Biochemist: How does a nanobody grip a site where exposed valines and leucines lie among arginines, lysines and polar groups? It has to cover the greasy patches without stranding charges or hydrogen-bonding partners. Our target is the bacterial motility quorum-sensing regulator.

The target sequence: MEKRTPHYHLDEVQAIVADENSRPFTVAALRGGLSLGLTEVEMRLVVLSLSRSDFYKSMTTHADHQLWQDVYHGETQDGVAVYIKITGYVDGRPPVIQFKAK

The starting nanobody: QVQLVETGGGLVQPGGSLRLSCTASGFDDDEYDDYWVRQAPGKGLEWLSEIDYGGIIMSYADSVKGRFTISRDNAKNTLYLQMNSLQPDDTAVYFCAKDPDFDDETEDFADYWGQGTQVTVSS

Predicted starting complex, target first:
Amino acid sequence: MEKRTPHYHLDEVQAIVADENSRPFTVAALRGGLSLGLTEVEMRLVVLSLSRSDFYKSMTTHADHQLWQDVYHGETQDGVAVYIKITGYVDGRPPVIQFKAK
Amino acid sequence: QVQLVETGGGLVQPGGSLRLSCTASGFDDDEYDDYWVRQAPGKGLEWLSEIDYGGIIMSYADSVKGRFTISRDNAKNTLYLQMNSLQPDDTAVYFCAKDPDFDDETEDFADYWGQGTQVTVSS
Repeated sequence: MEKRTPHYHLDEVQAIVADENSRPFTVAALRGGLSLGLTEVEMRLVVLSLSRSDFYKSMTTHADHQLWQDVYHGETQDGVAVYIKITGYVDGRPPVIQFKAK
Repeated sequence: QVQLVETGGGLVQPGGSLRLSCTASGFDDDEYDDYWVRQAPGKGLEWLSEIDYGGIIMSYADSVKGRFTISRDNAKNTLYLQMNSLQPDDTAVYFCAKDPDFDDETEDFADYWGQGTQVTVSS
């Protein structure tokens, strides 16, 4: 399923990403950020700079039609387009963020 | 129940060596890439090394290349990081991680992390 509105509240996701003790990125995302020349701190800054205008789409996973993933198109400080996918849990767990070159 | 447990951390003098182990349990015969990542005090997570499922392709961050060696013993379900020529700025909590494949559209997102083991390099 797809929809054109975010499933998760971006400001709530950003609040968690702003907490330096959180671990929002997958290990694959950390590798993807490194390949773009980014530290994890710089990756956090890209996510923190997102707005509703960067939102692309929301979709469910193939395995679970109730699990939504929000896709944003962000940009590094050097202007490189990045793909950011946010998956949250309804039970209050921190969001998980995938991050790579677009 | 899936679990990753790191061991082998501790206090070591500059120039010393340590070997970290990460024992996996509860994983099916899925294909996962294995990783080492660290977090120095007050800093973000730093990806260090990766070994693919087949054990053929190994990659290293420039900061550790030539000093650290990733390896895996599939019979023991154990991932290793041999760390040589340790310096004070290698002081960190070291984590192992397993990552499933990532797809742009609909793939499952979960990866698995150990609890971390402290490495302290100090004279």

Structural biologist: The structures and outcomes here are all computed, with no measured affinity behind them. Numbering is sequential along each chain. Each step makes substitutions in the template, the best binder so far, and is compared with it.

Biochemist: What comes of tyrosine 35 to methionine in CDR1, with phenylalanine 109 to aspartate in CDR3?

Structural biologist: Predicted binding is far weaker. In the template, Tyr35 rests on the target's Val27, and Phe109 on its Leu67, Thr87 and Val96. The variant cannot be placed reliably. A charge in that largely nonpolar patch may be costly, but either substitution could be responsible.

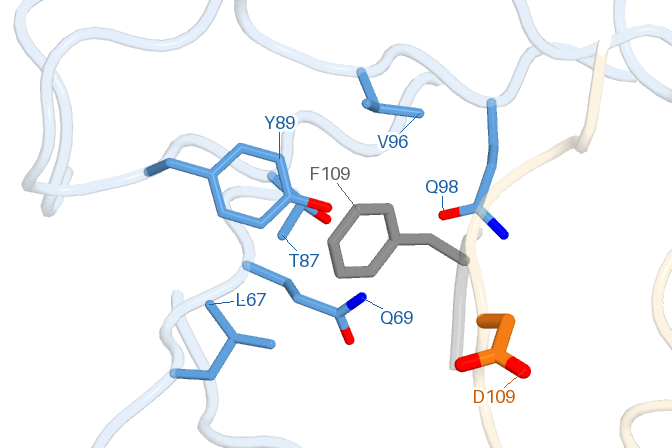
Phenylalanine 109 to aspartate, overlaid on the earlier pose, with the old side chain gray, the new orange, and target residues including Leu67, Thr87 and Val96 blue. These views use one predicted model apiece and draw its polar contacts as dashes; the discussion ignores those that don't recur across predictions.

Biochemist: And aspartate 104 to tyrosine, in CDR3?

Structural biologist: That is expected to reduce affinity. Asp104 forms a salt bridge with target Lys100, and its backbone hydrogen-bonds to target Lys85. Tyrosine cannot supply the charge, though its own position is uncertain.

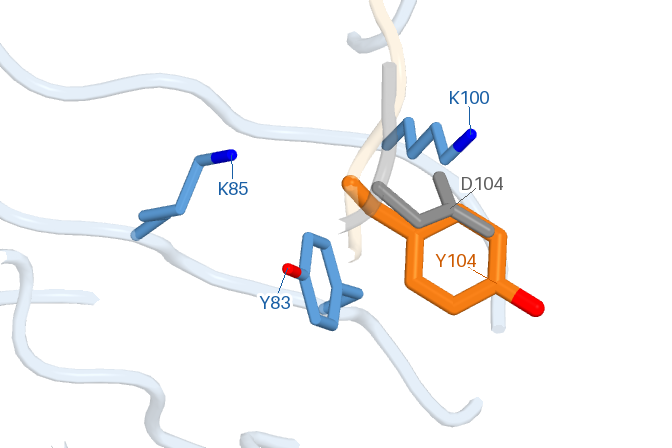
Aspartate 104 to tyrosine, with target Tyr83, Lys85 and Lys100.

Biochemist: What about aspartate 104 to methionine, with aspartate 111 to glutamate?

Structural biologist: Modelled binding is weaker. Asp111, also in CDR3, lies against target Thr26 and Val27 and hydrogen-bonds to the latter's backbone. The pair lengthens that side chain and removes the charge at 104, but yields no dependable structure to interpret.

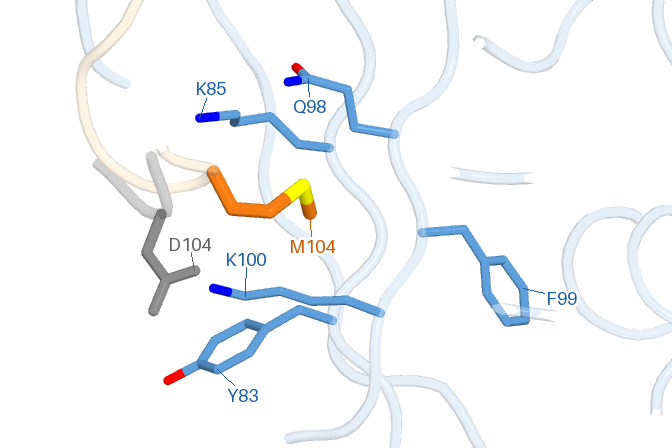
Aspartate 104 to methionine, with target Lys85, Gln98 and Lys100.

Biochemist: Suppose we combine aspartate 104 to tyrosine, phenylalanine 109 to proline and aspartate 111 to glutamine?

Structural biologist: Together they are expected to enhance affinity, and this becomes the template. Tyr104 meets target Ala28, Ala29 and Lys100, with hydrogen bonds to Ala28 and Gln98. Pro109 sits on the target's strand residues Thr87, Val96 and Gln98, while Gln111 bonds to its backbone at Phe25 and Val27. Since Tyr104 alone is unfavorable, context seems to matter. Proline may restrain the loop, but no single substitution can take the credit.

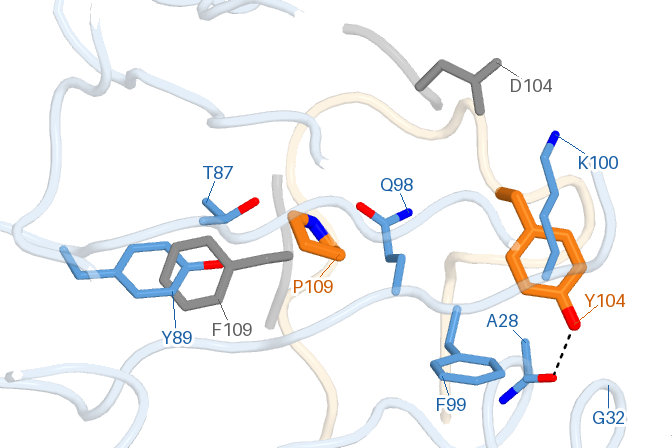
Aspartate 104 to tyrosine and phenylalanine 109 to proline, with the old binder overlaid on the new pose near target Ala28, Thr87 and Gln98.

Biochemist: How does threonine 106 to asparagine fare in that loop?

Structural biologist: Predicted binding is stronger, so it joins the template. Thr106 only grazes target Gln98, whereas Asn106 lies against target His62 and hydrogen-bonds to it, including backbone to backbone. That anchor plausibly outweighs the contacts lost between binder Asp101 and target Gln98.

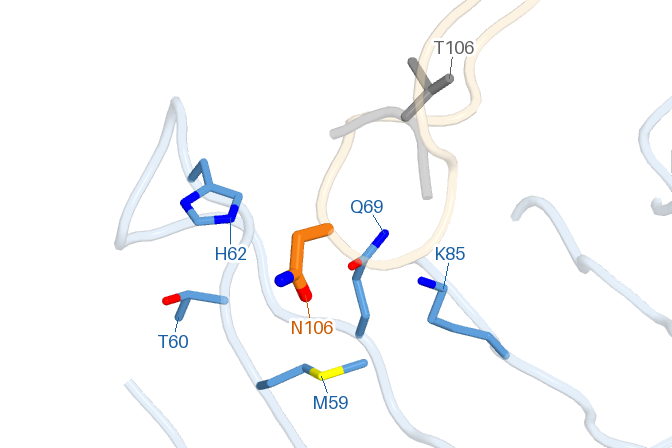
Threonine 106 to asparagine, with the old binder overlaid on the new pose near target Met59, Thr60 and His62.

Biochemist: Now glutamate 107 to leucine, alanine 110 to isoleucine and glutamine 111 to phenylalanine?

Structural biologist: This CDR3 set is expected to reduce affinity sharply. In the template, Glu107's backbone bonds to target Gln69, Ala110 skims target Tyr89 and Arg93, and Gln111 bonds to the backbone of target Val27. Greasy bulk may suit these polar partners poorly, although the variant has no trustworthy placement.

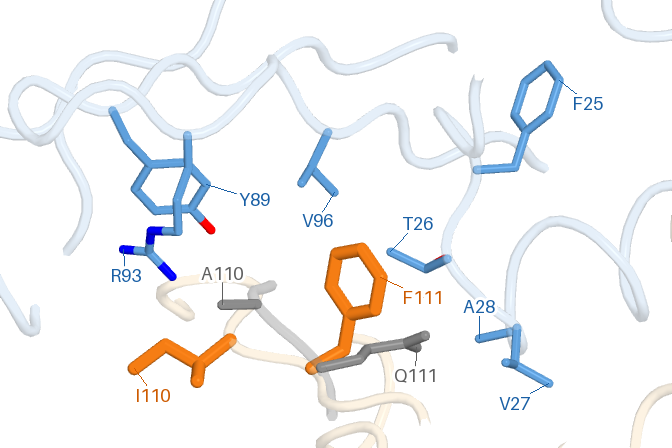
Glutamine 111 to phenylalanine and alanine 110 to isoleucine, with target Thr26, Val27, Tyr89 and Arg93.

Biochemist: Over in CDR2, what does serine 59 to glutamine do?

Structural biologist: Predicted binding is essentially unchanged, and the template stays. Serine hydrogen-bonds to target Arg31, which glutamine hardly reaches, suggesting that this bond contributes little.

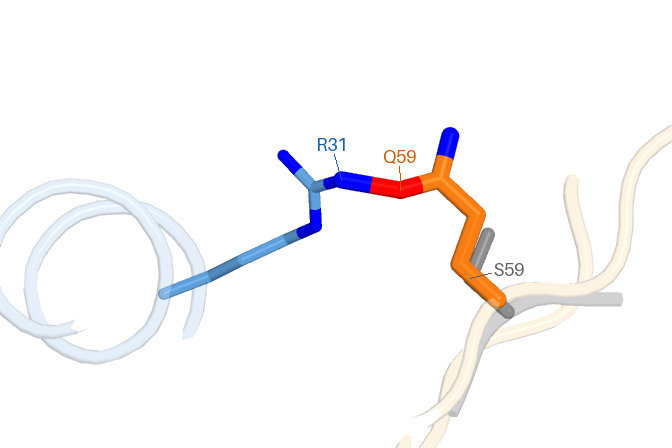
Serine 59 to glutamine, with target Arg31.

Biochemist: And glutamate 107 to glutamine, with aspartate 108 to serine?

Structural biologist: Computed binding is much weaker. Asp108 fits against target Leu67 and Tyr89 and hydrogen-bonds to the tyrosine; the shorter serine merely brushes them. The backbone bonds from binder 107 to target Gln69 and from binder 106 to target His62 also disappear, so this whole stretch seems to loosen.

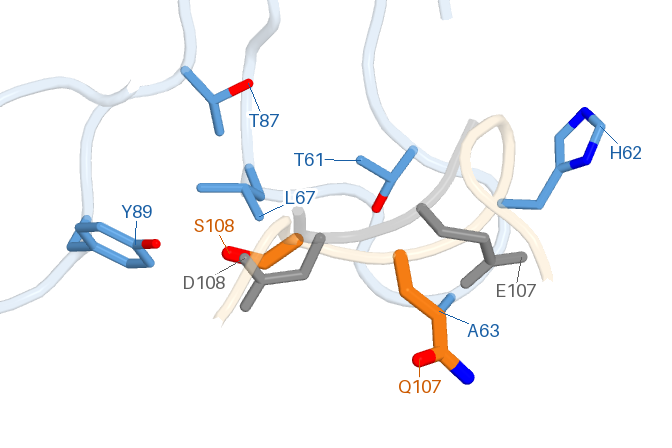
Aspartate 108 to serine and glutamate 107 to glutamine, with target Thr61, Leu67 and Tyr89.

Biochemist: What happens with proline 109 to lysine?

Structural biologist: It is expected to reduce affinity greatly. Proline's packing against target Thr87, Val96 and Gln98 gives way to a glancing contact with Tyr89, and binder residues 106 and 107 lose their backbone bonds. A compact ring probably supports this loop better than a long, charged chain.

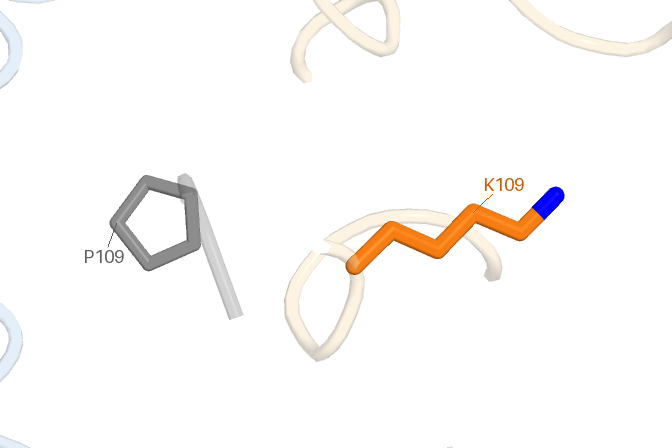
Proline 109 to lysine, with the old binder overlaid on the new pose.

Biochemist: How about alanine 97 to phenylalanine, with tyrosine 104 to tryptophan?

Structural biologist: Far weaker binding is predicted. Ala97, at the base of CDR3, lightly touches target Val27, and Tyr104 in this template contacts and hydrogen-bonds to target Lys100. Both replacements are larger, so crowding is possible, but no reliable structure confirms it.

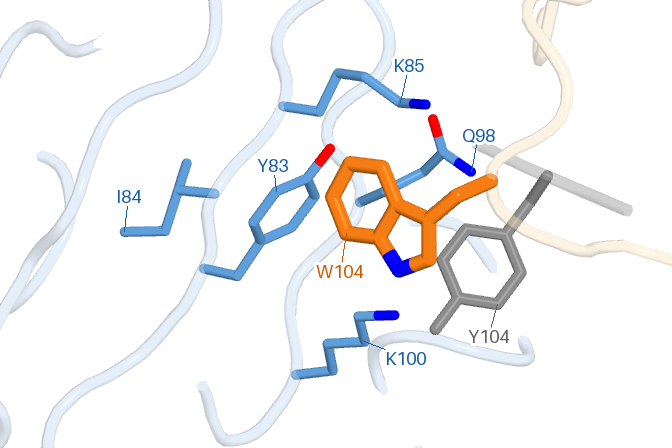
Tyrosine 104 to tryptophan, overlaid on the earlier pose near target Tyr83, Lys85 and Lys100.

Biochemist: And tyrosine 35 to isoleucine, by itself?

Structural biologist: Predicted binding is much weaker. Both side chains touch target Val27, so the contacts don't explain it. The broad phenol ring may fill this space better or support neighboring binder residues.

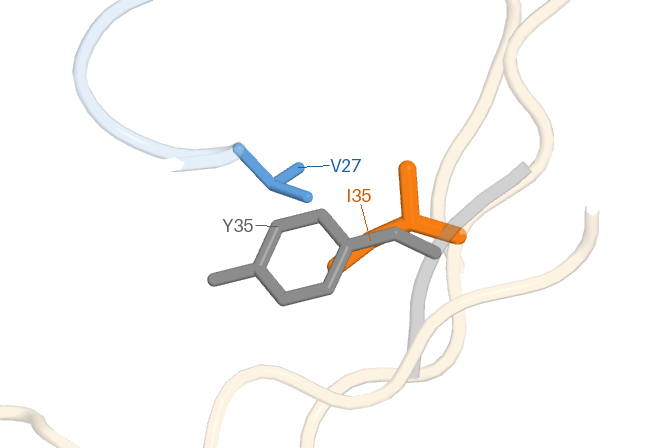
Tyrosine 35 to isoleucine, with target Val27.

Biochemist: What of aspartate 29 to lysine in CDR1, with aspartate 103 to glutamate in CDR3?

Structural biologist: The pair is expected to enhance affinity, and both enter the template. Neither position holds a steady target contact before or after. Reducing the binder's negative charge or altering loop shape might help, but that is conjecture.

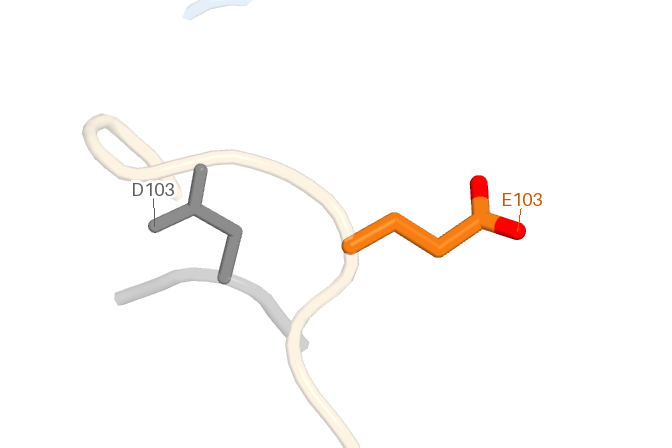
Aspartate 103 to glutamate, with no target residue near enough to draw.

Biochemist: What does aspartate 108 to alanine give?

Structural biologist: Much weaker predicted binding. Alanine loses the hydrogen bond to target Tyr89 and only skims its Thr61, Leu67 and Gln69. This step isolates position 108 and, consistent with the serine variant, suggests that the carboxylate's reach and bonding matter.

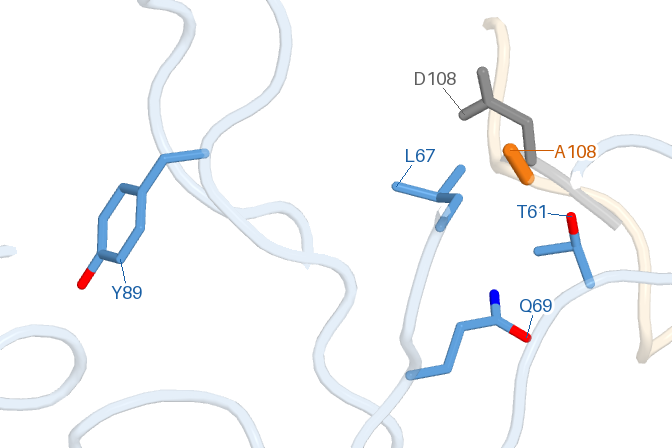
Aspartate 108 to alanine, with target Leu67, Gln69 and Tyr89.

Biochemist: Take glutamate 50 to histidine, asparagine 106 to aspartate and proline 109 to threonine. What then?

Structural biologist: They are expected to reduce affinity steeply. Glu50 in CDR2 forms a salt bridge with target Arg31, which histidine cannot replace. The others add charge beside target His62 and remove the ring against target Val96. The variant's placement is unresolved, and the effects cannot be separated.

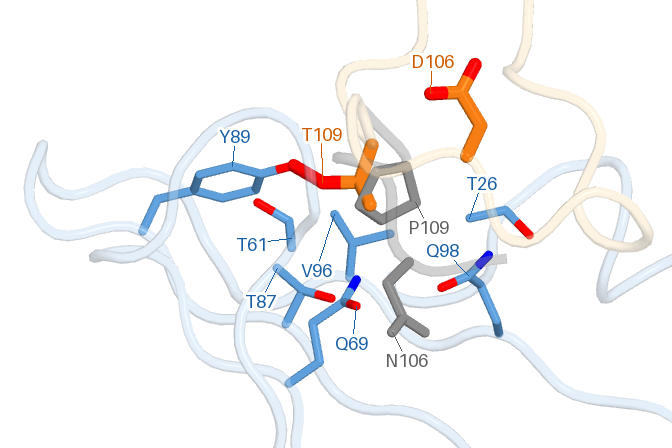
Proline 109 to threonine and asparagine 106 to aspartate, with target Thr61, Thr87, Val96 and Gln98.

Biochemist: And isoleucine 56 to glycine in CDR2, with glutamate 107 to aspartate?

Structural biologist: Expected affinity holds about level, and neither is carried forward. Position 56 has no lasting target contact either way. Asp107 keeps the bond to target Gln69, which uses the binder's backbone and so plausibly tolerates a shorter side chain.

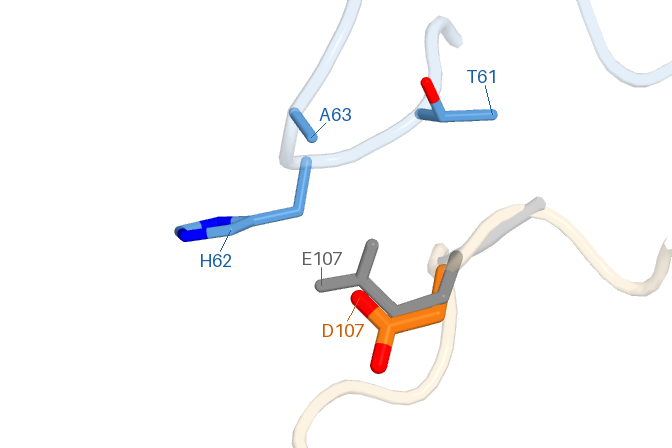
Glutamate 107 to aspartate, with target Thr61, His62 and Ala63.

Biochemist: How does aspartate 99 to isoleucine fare in CDR3?

Structural biologist: Modelled binding is far weaker. Aspartate scarcely meets target Ala28, while isoleucine settles against target Val27, so the contacts offer no explanation. Perhaps aspartate helps shape the loop.

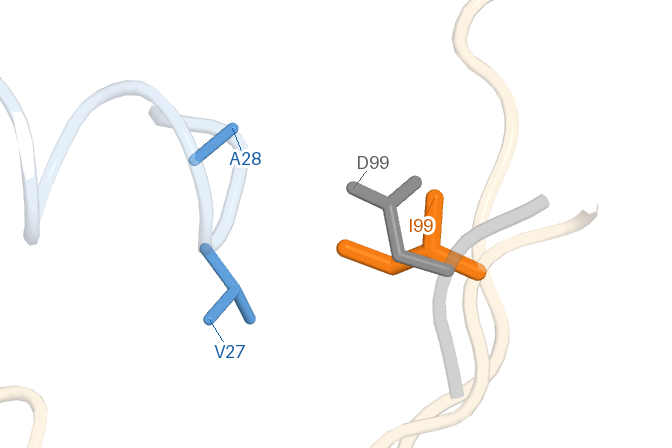
Aspartate 99 to isoleucine, with target Val27 and Ala28.

Biochemist: What about tyrosine 35 to phenylalanine, with glutamate 105 to tryptophan?

Structural biologist: That is expected to reduce affinity. Phe35 still touches target Val27. Trp105 keeps the backbone bond to target Lys85 and adds packing against it, Gln98 and Lys100. Losing the hydroxyl at 35, or the negative charge near those lysines, may outweigh the extra contact.

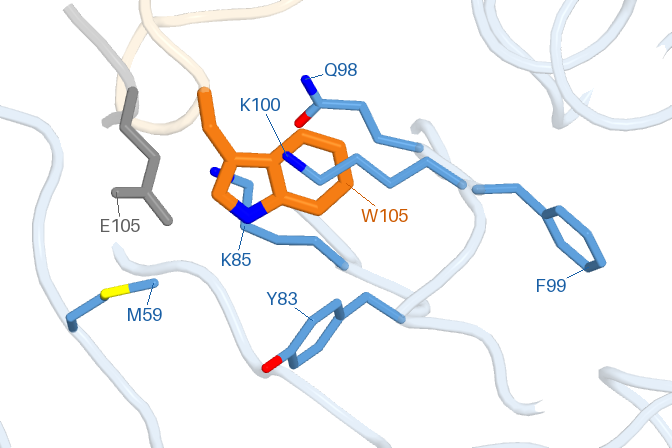
Glutamate 105 to tryptophan, with target Lys85, Gln98 and Lys100.

Biochemist: And asparagine 106 to glutamine, with glutamine 111 to asparagine?

Structural biologist: Predicted binding is much weaker. Gln106 retains the contacts with target Met59, Thr61 and His62 and adds a bond to Thr60. Asn111 still touches target Thr26 but loses both packing and hydrogen bonding with Val27. Insufficient reach at 111 is a plausible cause, though it is not isolated.

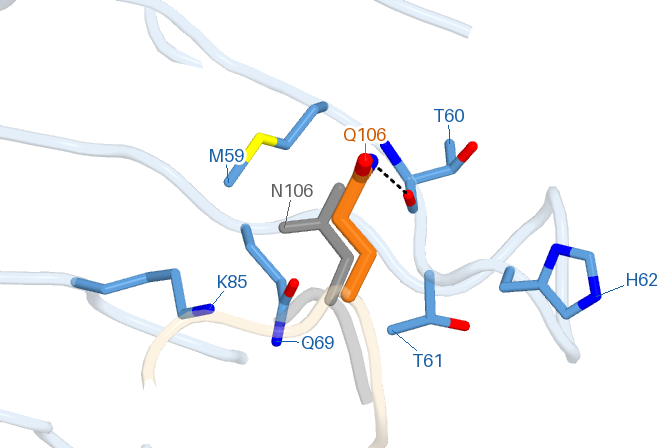
Asparagine 106 to glutamine, with target Met59, Thr60, Thr61 and His62.

Biochemist: What follows from tyrosine 104 to lysine, proline 109 to methionine and glutamine 111 to serine?

Structural biologist: These are expected to reduce affinity greatly. Tyr104 now rests on target His62, whereas lysine finds no steady partner. Met109 trades proline's packing for a backbone bond to target Tyr89, and Ser111 hardly reaches target Thr26 and Val27. Binder Glu107 and Asp108 lose hydrogen bonds too, suggesting that the loop shifts.

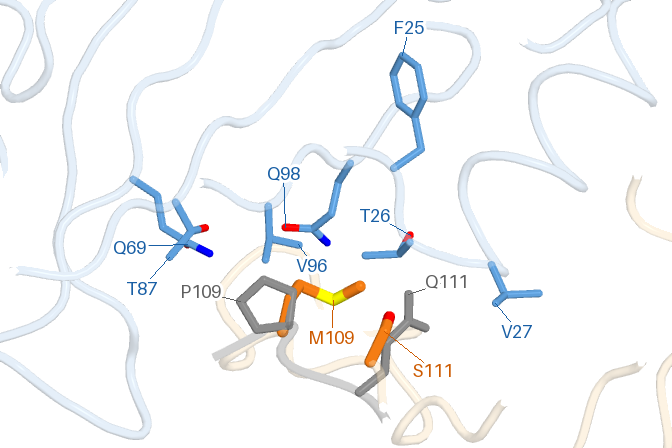
Proline 109 to methionine and glutamine 111 to serine, with target Thr26, Val27, Thr87 and Val96.

Biochemist: Which design comes out best overall?

Structural biologist: The template carrying Lys29, Glu103, Tyr104, Asn106, Pro109 and Gln111. Its predicted binding is far stronger than the starting nanobody's, and its interface is modelled with confidence.

Its sequence: QVQLVETGGGLVQPGGSLRLSCTASGFDKDEYDDYWVRQAPGKGLEWLSEIDYGGIIMSYADSVKGRFTISRDNAKNTLYLQMNSLQPDDTAVYFCAKDPDFEYENEDPAQYWGQGTQVTVSS

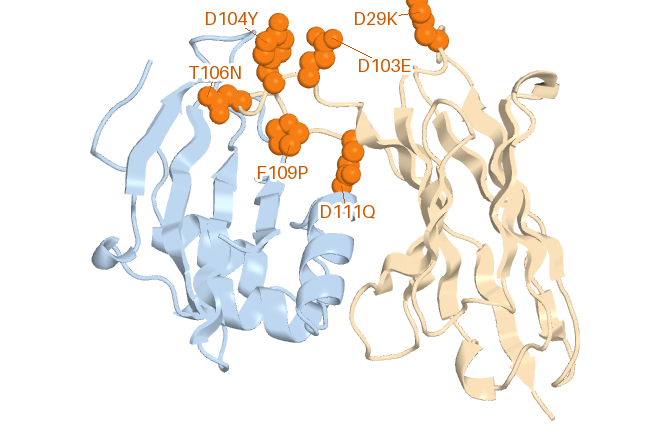
The final complex, with the target pale blue, the binder pale orange and the substituted side chains as orange spheres.

Biochemist: So what does this target want from a binder?

Structural biologist: The predictions favor a CDR3 that combines backbone hydrogen bonds from residues 105 to 107 with closely fitted side chains. They favor an amide, Asn106, beside target His62; a carboxylate, Asp108, at target Tyr89; compact Pro109 against the target's strands; and Gln111, long enough to reach the backbone of target Val27.

Around the target's helical Val27, Leu30 and Leu34, the favored design keeps a nonpolar and aromatic surface of Tyr35, Val37, Leu45, Trp47 and Trp113, with Glu50 pairing with target Arg31. Of those binder residues, only Tyr35 is probed alone.

The predictions disfavor shrinking Asp108, putting lysine at 109, or placing isoleucine at 35 or 99. Extra hydrophobic contact is no assurance of stronger predicted binding; preserving the loop's shape and hydrogen bonds appears to matter more.